Q: What chemical problem does this site on a bacterial ABM domain-containing protein pose?

A: Its helices and strands present hydrophobic side chains among charged and polar ones. A binder must cover the greasy surface without stranding polar groups away from water.

Q: The target sequence is: MNLPHQPGAYGAQFPDHGRSAADHDKDLPTAVVVAAYYRVHPEDRQSFVDAVIPDVLAARKMPGCIYYAFAADLTDANLFHLVEGWADEAAYERHEQAPSFLAALAHVVKHVRILDRQGIRYEVARQIIDDPRSKVAPA

The starting nanobody is: QLQLVESGGGLVQAGGSMRLSCAASGSISKYFMGWHRQAPGKQRELVAAILAEVIIYDDSVKGRFTISRDNTKNTVYLQMNSLKVEDTAVYYCARGDVSPTTWNWYWGQGTQVTVSS

Predicted structure:
Amino acid sequence: MNLPHQPGAYGAQFPDHGRSAADHDKDLPTAVVVAAYYRVHPEDRQSFVDAVIPDVLAARKMPGCIYYAFAADLTDANLFHLVEGWADEAAYERHEQAPSFLAALAHVVKHVRILDRQGIRYEVARQIIDDPRSKVAPA
Amino acid sequence: QLQLVESGGGLVQAGGSMRLSCAASGSISKYFMGWHRQAPGKQRELVAAILAEVIIYDDSVKGRFTISRDNTKNTVYLQMNSLKVEDTAVYYCARGDVSPTTWNWYWGQGTQVTVSS
Repeated sequence: MNLPHQPGAYGAQFPDHGRSAADHDKDLPTAVVVAAYYRVHPEDRQSFVDAVIPDVLAARKMPGCIYYAFAADLTDANLFHLVEGWADEAAYERHEQAPSFLAALAHVVKHVRILDRQGIRYEVARQIIDDPRSKVAPA
Repeated sequence: QLQLVESGGGLVQAGGSMRLSCAASGSISKYFMGWHRQAPGKQRELVAAILAEVIIYDDSVKGRFTISRDNTKNTVYLQMNSLKVEDTAVYYCARGDVSPTTWNWYWGQGTQVTVSS
């Protein structure tokens, strides 16, 4: 039998990782998706993490950001995946010129040996959203 | 094709000054522009970089080196003061077209800086 979770510090049962700080913006269509990965030298892992966190936090607050997250790969702690979602091209381009992004990029170039990487930009033709809050309750 | 041409290197006595220049054949204004150096037996390392309003320096050169750019001349400068023997290296100018979807680097052929005691 399932036991209910005990209440903790209250108010937050689901971490808001990767999502925009404006929760209602998650219903906006995503026009641009970026998926990239970075394999970093093991000695430079912490420098990479420290460099990208401020950019992630700032990006999530930017208008038109739907999703922005870095994650460590479960099979390789030195492999990091970036996924971005933007409401339009202008929002995406503003982030690429943002001081927070440029500072993170400069730090990575200075301190981090990138062993392998790829990045792909997708222009979204259609999206289908599975959002529990948008589902019609049974009658 | 982008070309980067360094100039201004040479021999200088410790404590002296030297200014390096990097002339680009194309725009530099929206790109990562940097100076890297490679001393004998060492890996190439970033010395200074400028990207929009963000400027970074290696800790070993802070307060002694100043990077600047002139976007109308497509030129990046490195003013090196209070030079030390350990600053001896080949200095390379670089332009980085870097973003989550792009990782392209362009390098000059380098200019030798030799600091004598």

How are its variants judged?

A: Every structure and binding verdict here comes from computation rather than experiment. Each design is compared with the template, the best design so far. Numbering is sequential along each chain, not by an antibody scheme.

Q: The binder's Thr101, in CDR3, rests on target strand residues Val34, Gly119 and Arg121. Does T101Q leave binding intact?

A: No, it severely impairs predicted binding, and no reliable pose emerges. Glutamine may be too long for the space threonine occupies.

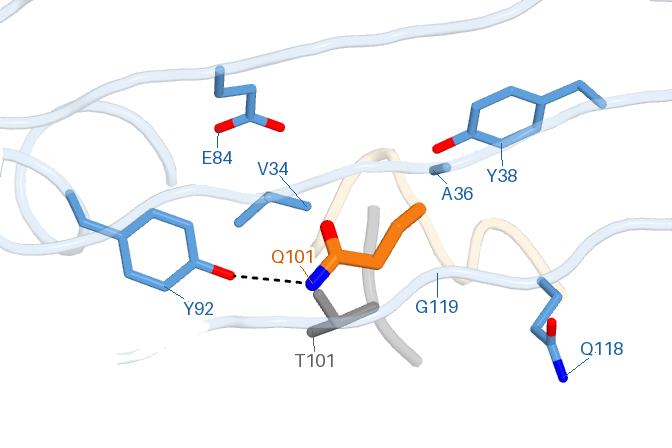
T101Q near target Val34, Tyr38 and Gly119, with the old side chain gray, the new one orange and target residues blue. In every panel, a dashed line is a polar contact in that particular model; the discussion ignores those that don't recur across predictions.

Q: Trp103 in CDR3 touches target Leu105, Val109, Ile114 and Arg117. Does the W103D design hold on as well as before?

A: No, it is predicted to hold on far less well. Its placement is uncertain, probably because a small charged group cannot replace a broad ring on mostly hydrophobic surface.

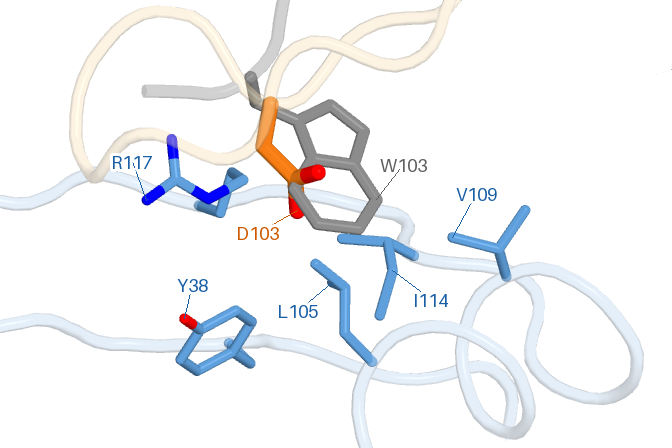
W103D laid onto the template's pose, near target Leu105, Val109, Ile114 and Arg117.

Q: Val98 in CDR3 contacts target Leu105. Is V98Q likely to make the binder stickier?

A: No, likely much less sticky, with no dependable binding arrangement. A polar amide presumably makes a poor partner for that leucine.

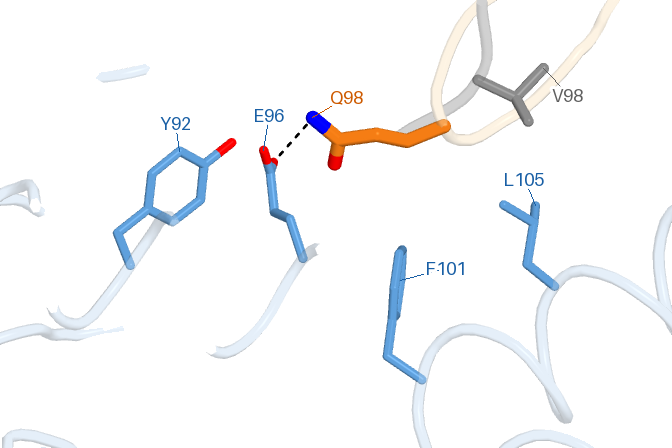
V98Q near target Tyr92, Glu96, Phe101 and Leu105.

Q: Leu51 in CDR2 lies against target helix residues Leu102 and Leu105. Where does L51V stand relative to the template?

A: Ahead in predicted binding, so it becomes the template. Val51 keeps only the Leu102 contact, while the binder's Thr101 gains one with target Ile120. The shorter side chain may let the binder settle closer to the strands.

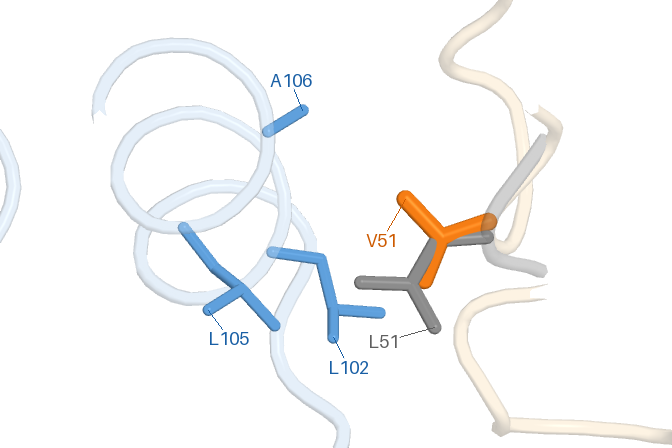
L51V beside target Leu102, Leu105 and Ala106.

Q: In this template, Tyr57 of CDR2 just grazes target Lys110. Does Y57F leave binding intact?

A: Yes, predicted binding is essentially untouched, and the template stays. Phenylalanine also only brushes Lys110, suggesting that the hydroxyl contributes little.

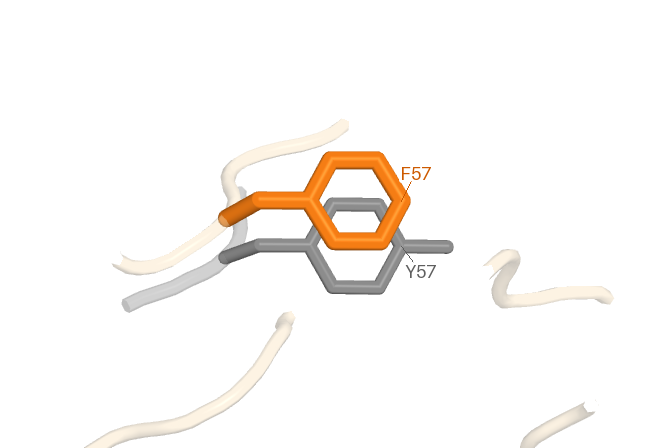
Y57F, with no target residue close enough to draw.

Q: The binder's Trp105, in CDR3, covers target Val109. Does the W105L design still hold on as well?

A: No, its predicted hold is far weaker, and it finds no convincing pose. Leucine is hydrophobic too, so the ring's breadth or shape probably matters.

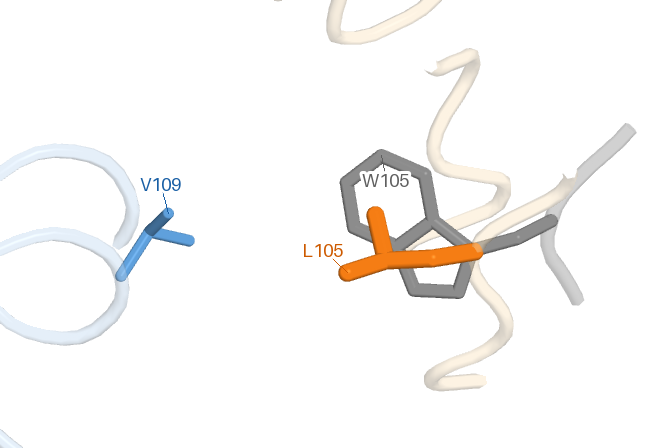
W105L beside target Val109.

Q: With Val51 in place, the binder's Trp103 touches target Leu105, Val109 and Arg117. Is W103D likely to make this template stickier?

A: No, likely less sticky. Asp103 forms a salt bridge with Arg117 but leaves both hydrophobic partners. Elsewhere, binder Phe32 reaches target Leu105, binder Val98 meets target Leu102, and binder Ser99 hydrogen-bonds to target Tyr92, while binder Pro100 loses target Phe101. The gains apparently cannot repay the lost packing.

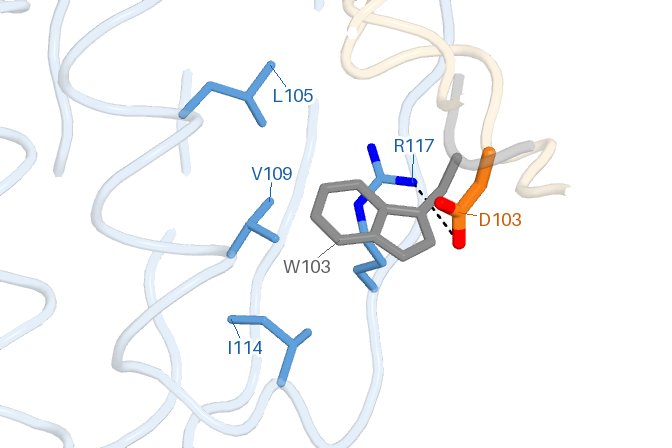
W103D near target Leu105, Val109, Ile114 and Arg117.

Q: Lys30 in CDR1 leans on target Gln97. Where does K30V stand?

A: Level with the template in predicted binding, so it is not kept. Valine makes no steady target contact, which suggests that touching Gln97 is dispensable.

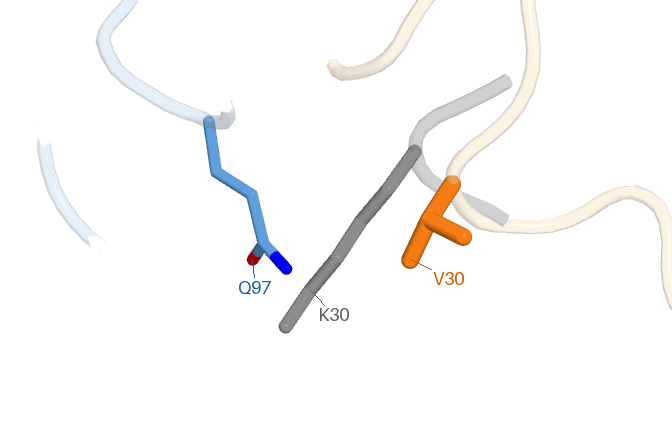
K30V near target Gln97.

Q: The binder's Val51 touches target Leu102. Does V51G leave binding intact?

A: No, modelled binding is badly impaired, and the pose is unresolved. Although valine improves on leucine, removing the side chain probably leaves a gap and may loosen CDR2.

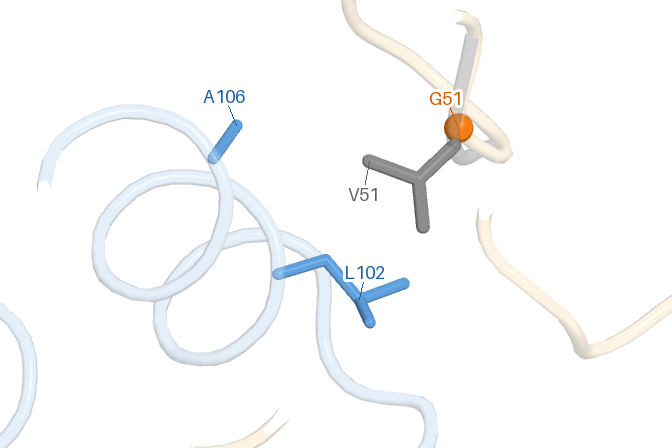
V51G laid onto the template's pose, near target Leu102 and Ala106.

Q: Phe32 in CDR1 sits on target helix residues Ala106 and Val109. Does the F32W design hold on as well as before?

A: No, it is expected to hold on much less well, and it cannot be placed with confidence. The larger ring may crowd the helix.

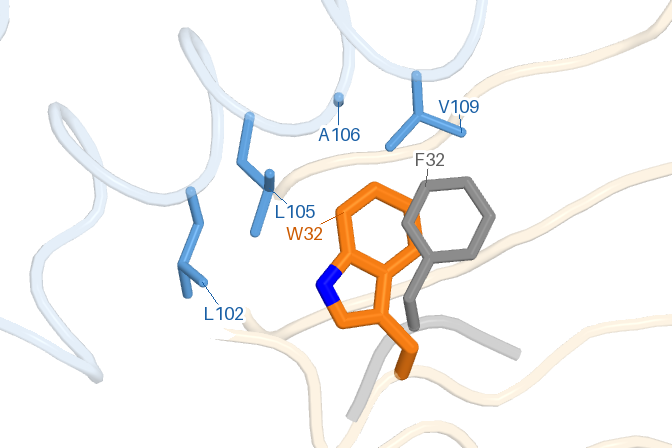
F32W near target Leu102, Leu105, Ala106 and Val109.

Q: The binder's Tyr57 has only that glancing contact with target Lys110. Is Y57A likely to make it stickier?

A: No, likely unchanged, so tyrosine stays. Ala57 makes a backbone hydrogen bond to Lys110. Together with Y57F, this suggests that the ring matters as little as its hydroxyl.

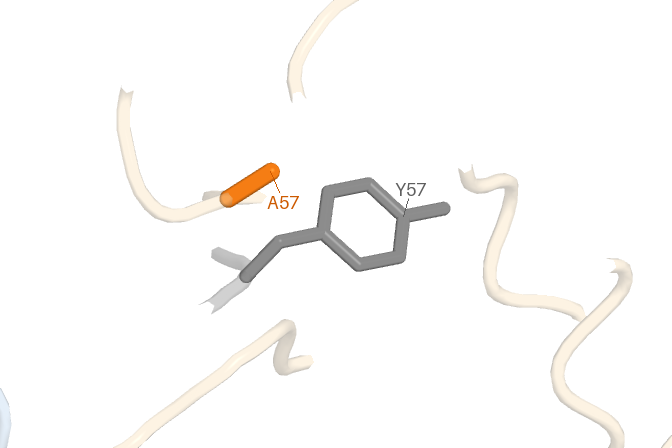
Y57A, with no target residue near enough to show.

Q: Where does F32I stand, replacing the binder's ring over target Ala106 and Val109?

A: Behind the template in predicted binding. Ile32 loses both contacts and touches target Leu105 instead. With tryptophan also disfavored, phenylalanine seems to offer the size and flat shape this spot suits.

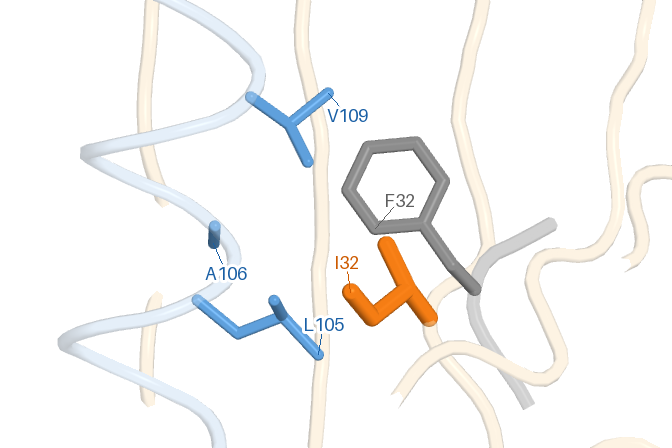
F32I beside target Leu105, Ala106 and Val109.

Q: Back at the binder's Trp105, against target Val109, does W105M leave binding intact?

A: No, predicted binding drops sharply, with no trustworthy pose. Flexible methionine falls short as leucine does, again pointing to a need for the broad ring.

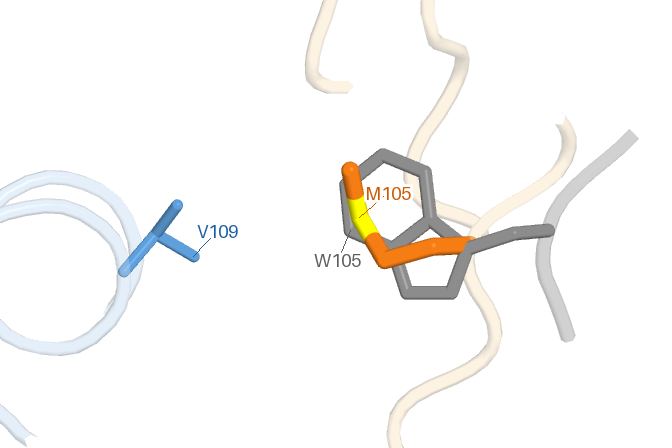
W105M beside target Val109.

Q: W103F changes the binder's ring spanning target Leu105, Val109 and Arg117. Does this design hold on as well?

A: No, it is predicted to hold on less well. Phe103 retains only Arg117, although binder Phe32 picks up target Leu105. A single ring seems too small to bridge the patch.

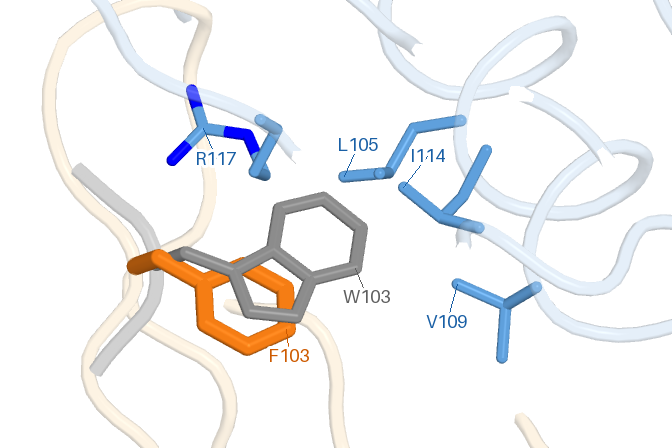
W103F near target Leu105, Val109, Ile114 and Arg117.

Q: Ala52 in CDR2 scarcely reaches target Leu102. Is A52G likely to make the binder stickier?

A: Yes, likely stickier, and it joins L51V in the template. Gly52 still only skims Leu102, but the binder's framework Leu46 gains a backbone hydrogen bond to target Lys110, and its Trp103 touches target Ile114. The local contact does not explain the gain; added backbone freedom may help the binder seat itself.

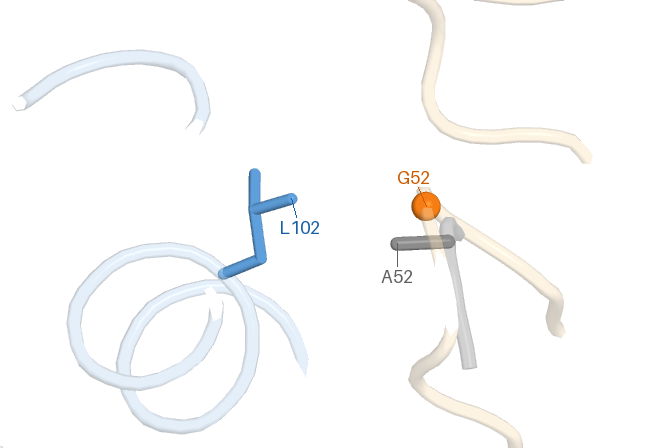
A52G near target Leu102.

Q: Pro100 in CDR3 nestles against target Leu82 and Phe101, with a backbone hydrogen bond to target Arg117. Where does P100F stand?

A: Far behind the template in predicted binding. Phe100 keeps the hydrogen bond but loses both packing partners. Target Lys110 trades its backbone bond with binder Leu46 for one with Tyr57, and loses its packing and salt bridge with binder Asp58. Proline's compact ring probably both fits the space and shapes the loop.

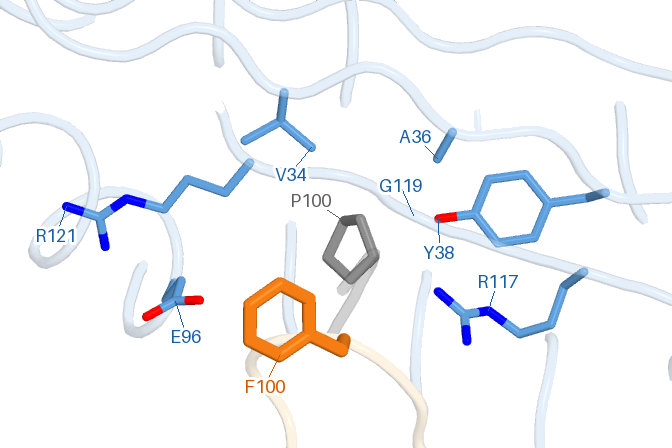
P100F near target Val34, Tyr38, Glu96 and Arg117.

Q: The binder's Val98 rests on target Leu105. Does V98L leave binding intact?

A: Yes, and it improves predicted binding, so it enters the template. Leu98 still contacts Leu105 and may fill the space better, adding reach without glutamine's polarity. Target Lys110 also changes binder partners: its backbone bond moves from Leu46 to Tyr57, it leaves Asp58 for a salt bridge with Asp59, and the like-charged Lys62 comes close. The effect of that rearrangement is unclear.

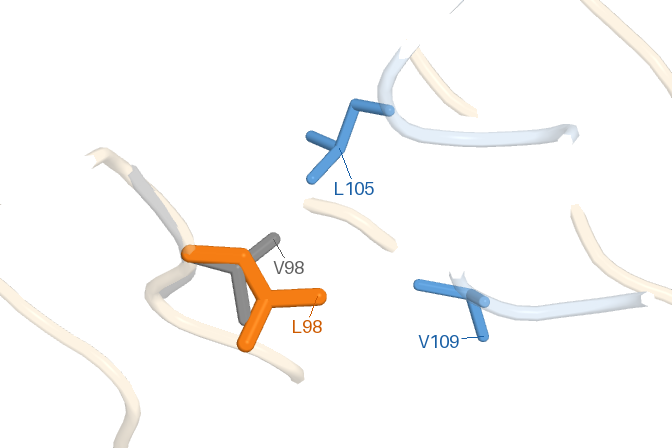
V98L beside target Leu105 and Val109.

Q: Which design is best overall?

A: L51V/A52G/V98L, which has a confidently modelled interface and is predicted to bind far better than the start. Its sequence is: QLQLVESGGGLVQAGGSMRLSCAASGSISKYFMGWHRQAPGKQRELVAAIVGEVIIYDDSVKGRFTISRDNTKNTVYLQMNSLKVEDTAVYYCARGDLSPTTWNWYWGQGTQVTVSS

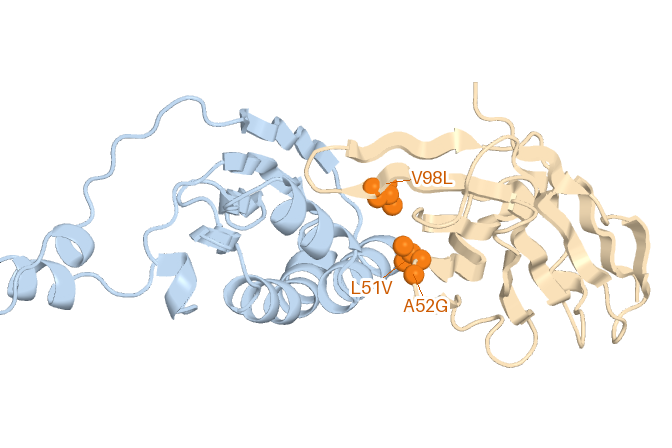
The whole complex, with the target pale blue, the binder pale orange and the side chains changed by L51V/A52G/V98L as orange spheres.

Q: What does this target want from a binder?

A: The predictions favor closely sized hydrophobic side chains along the target helix bearing Leu102, Leu105, Ala106 and Val109. On the binder, that means phenylalanine at 32, valine at 51, leucine at 98 and broad tryptophan rings at 103 and 105. They also favor glycine at 52, and compact Pro100 and Thr101 against the target's strands. Binder positions 30 and 57 tolerate the mutations tried.

They disfavor polar or charged replacements at binder positions 98 and 103, smaller substitutes for either tryptophan, isoleucine at 32 and glycine at 51. Extra bulk needs care too: it improves predicted binding as leucine at 98, but the larger residues tried at 32, 100 and 101 all weaken it greatly.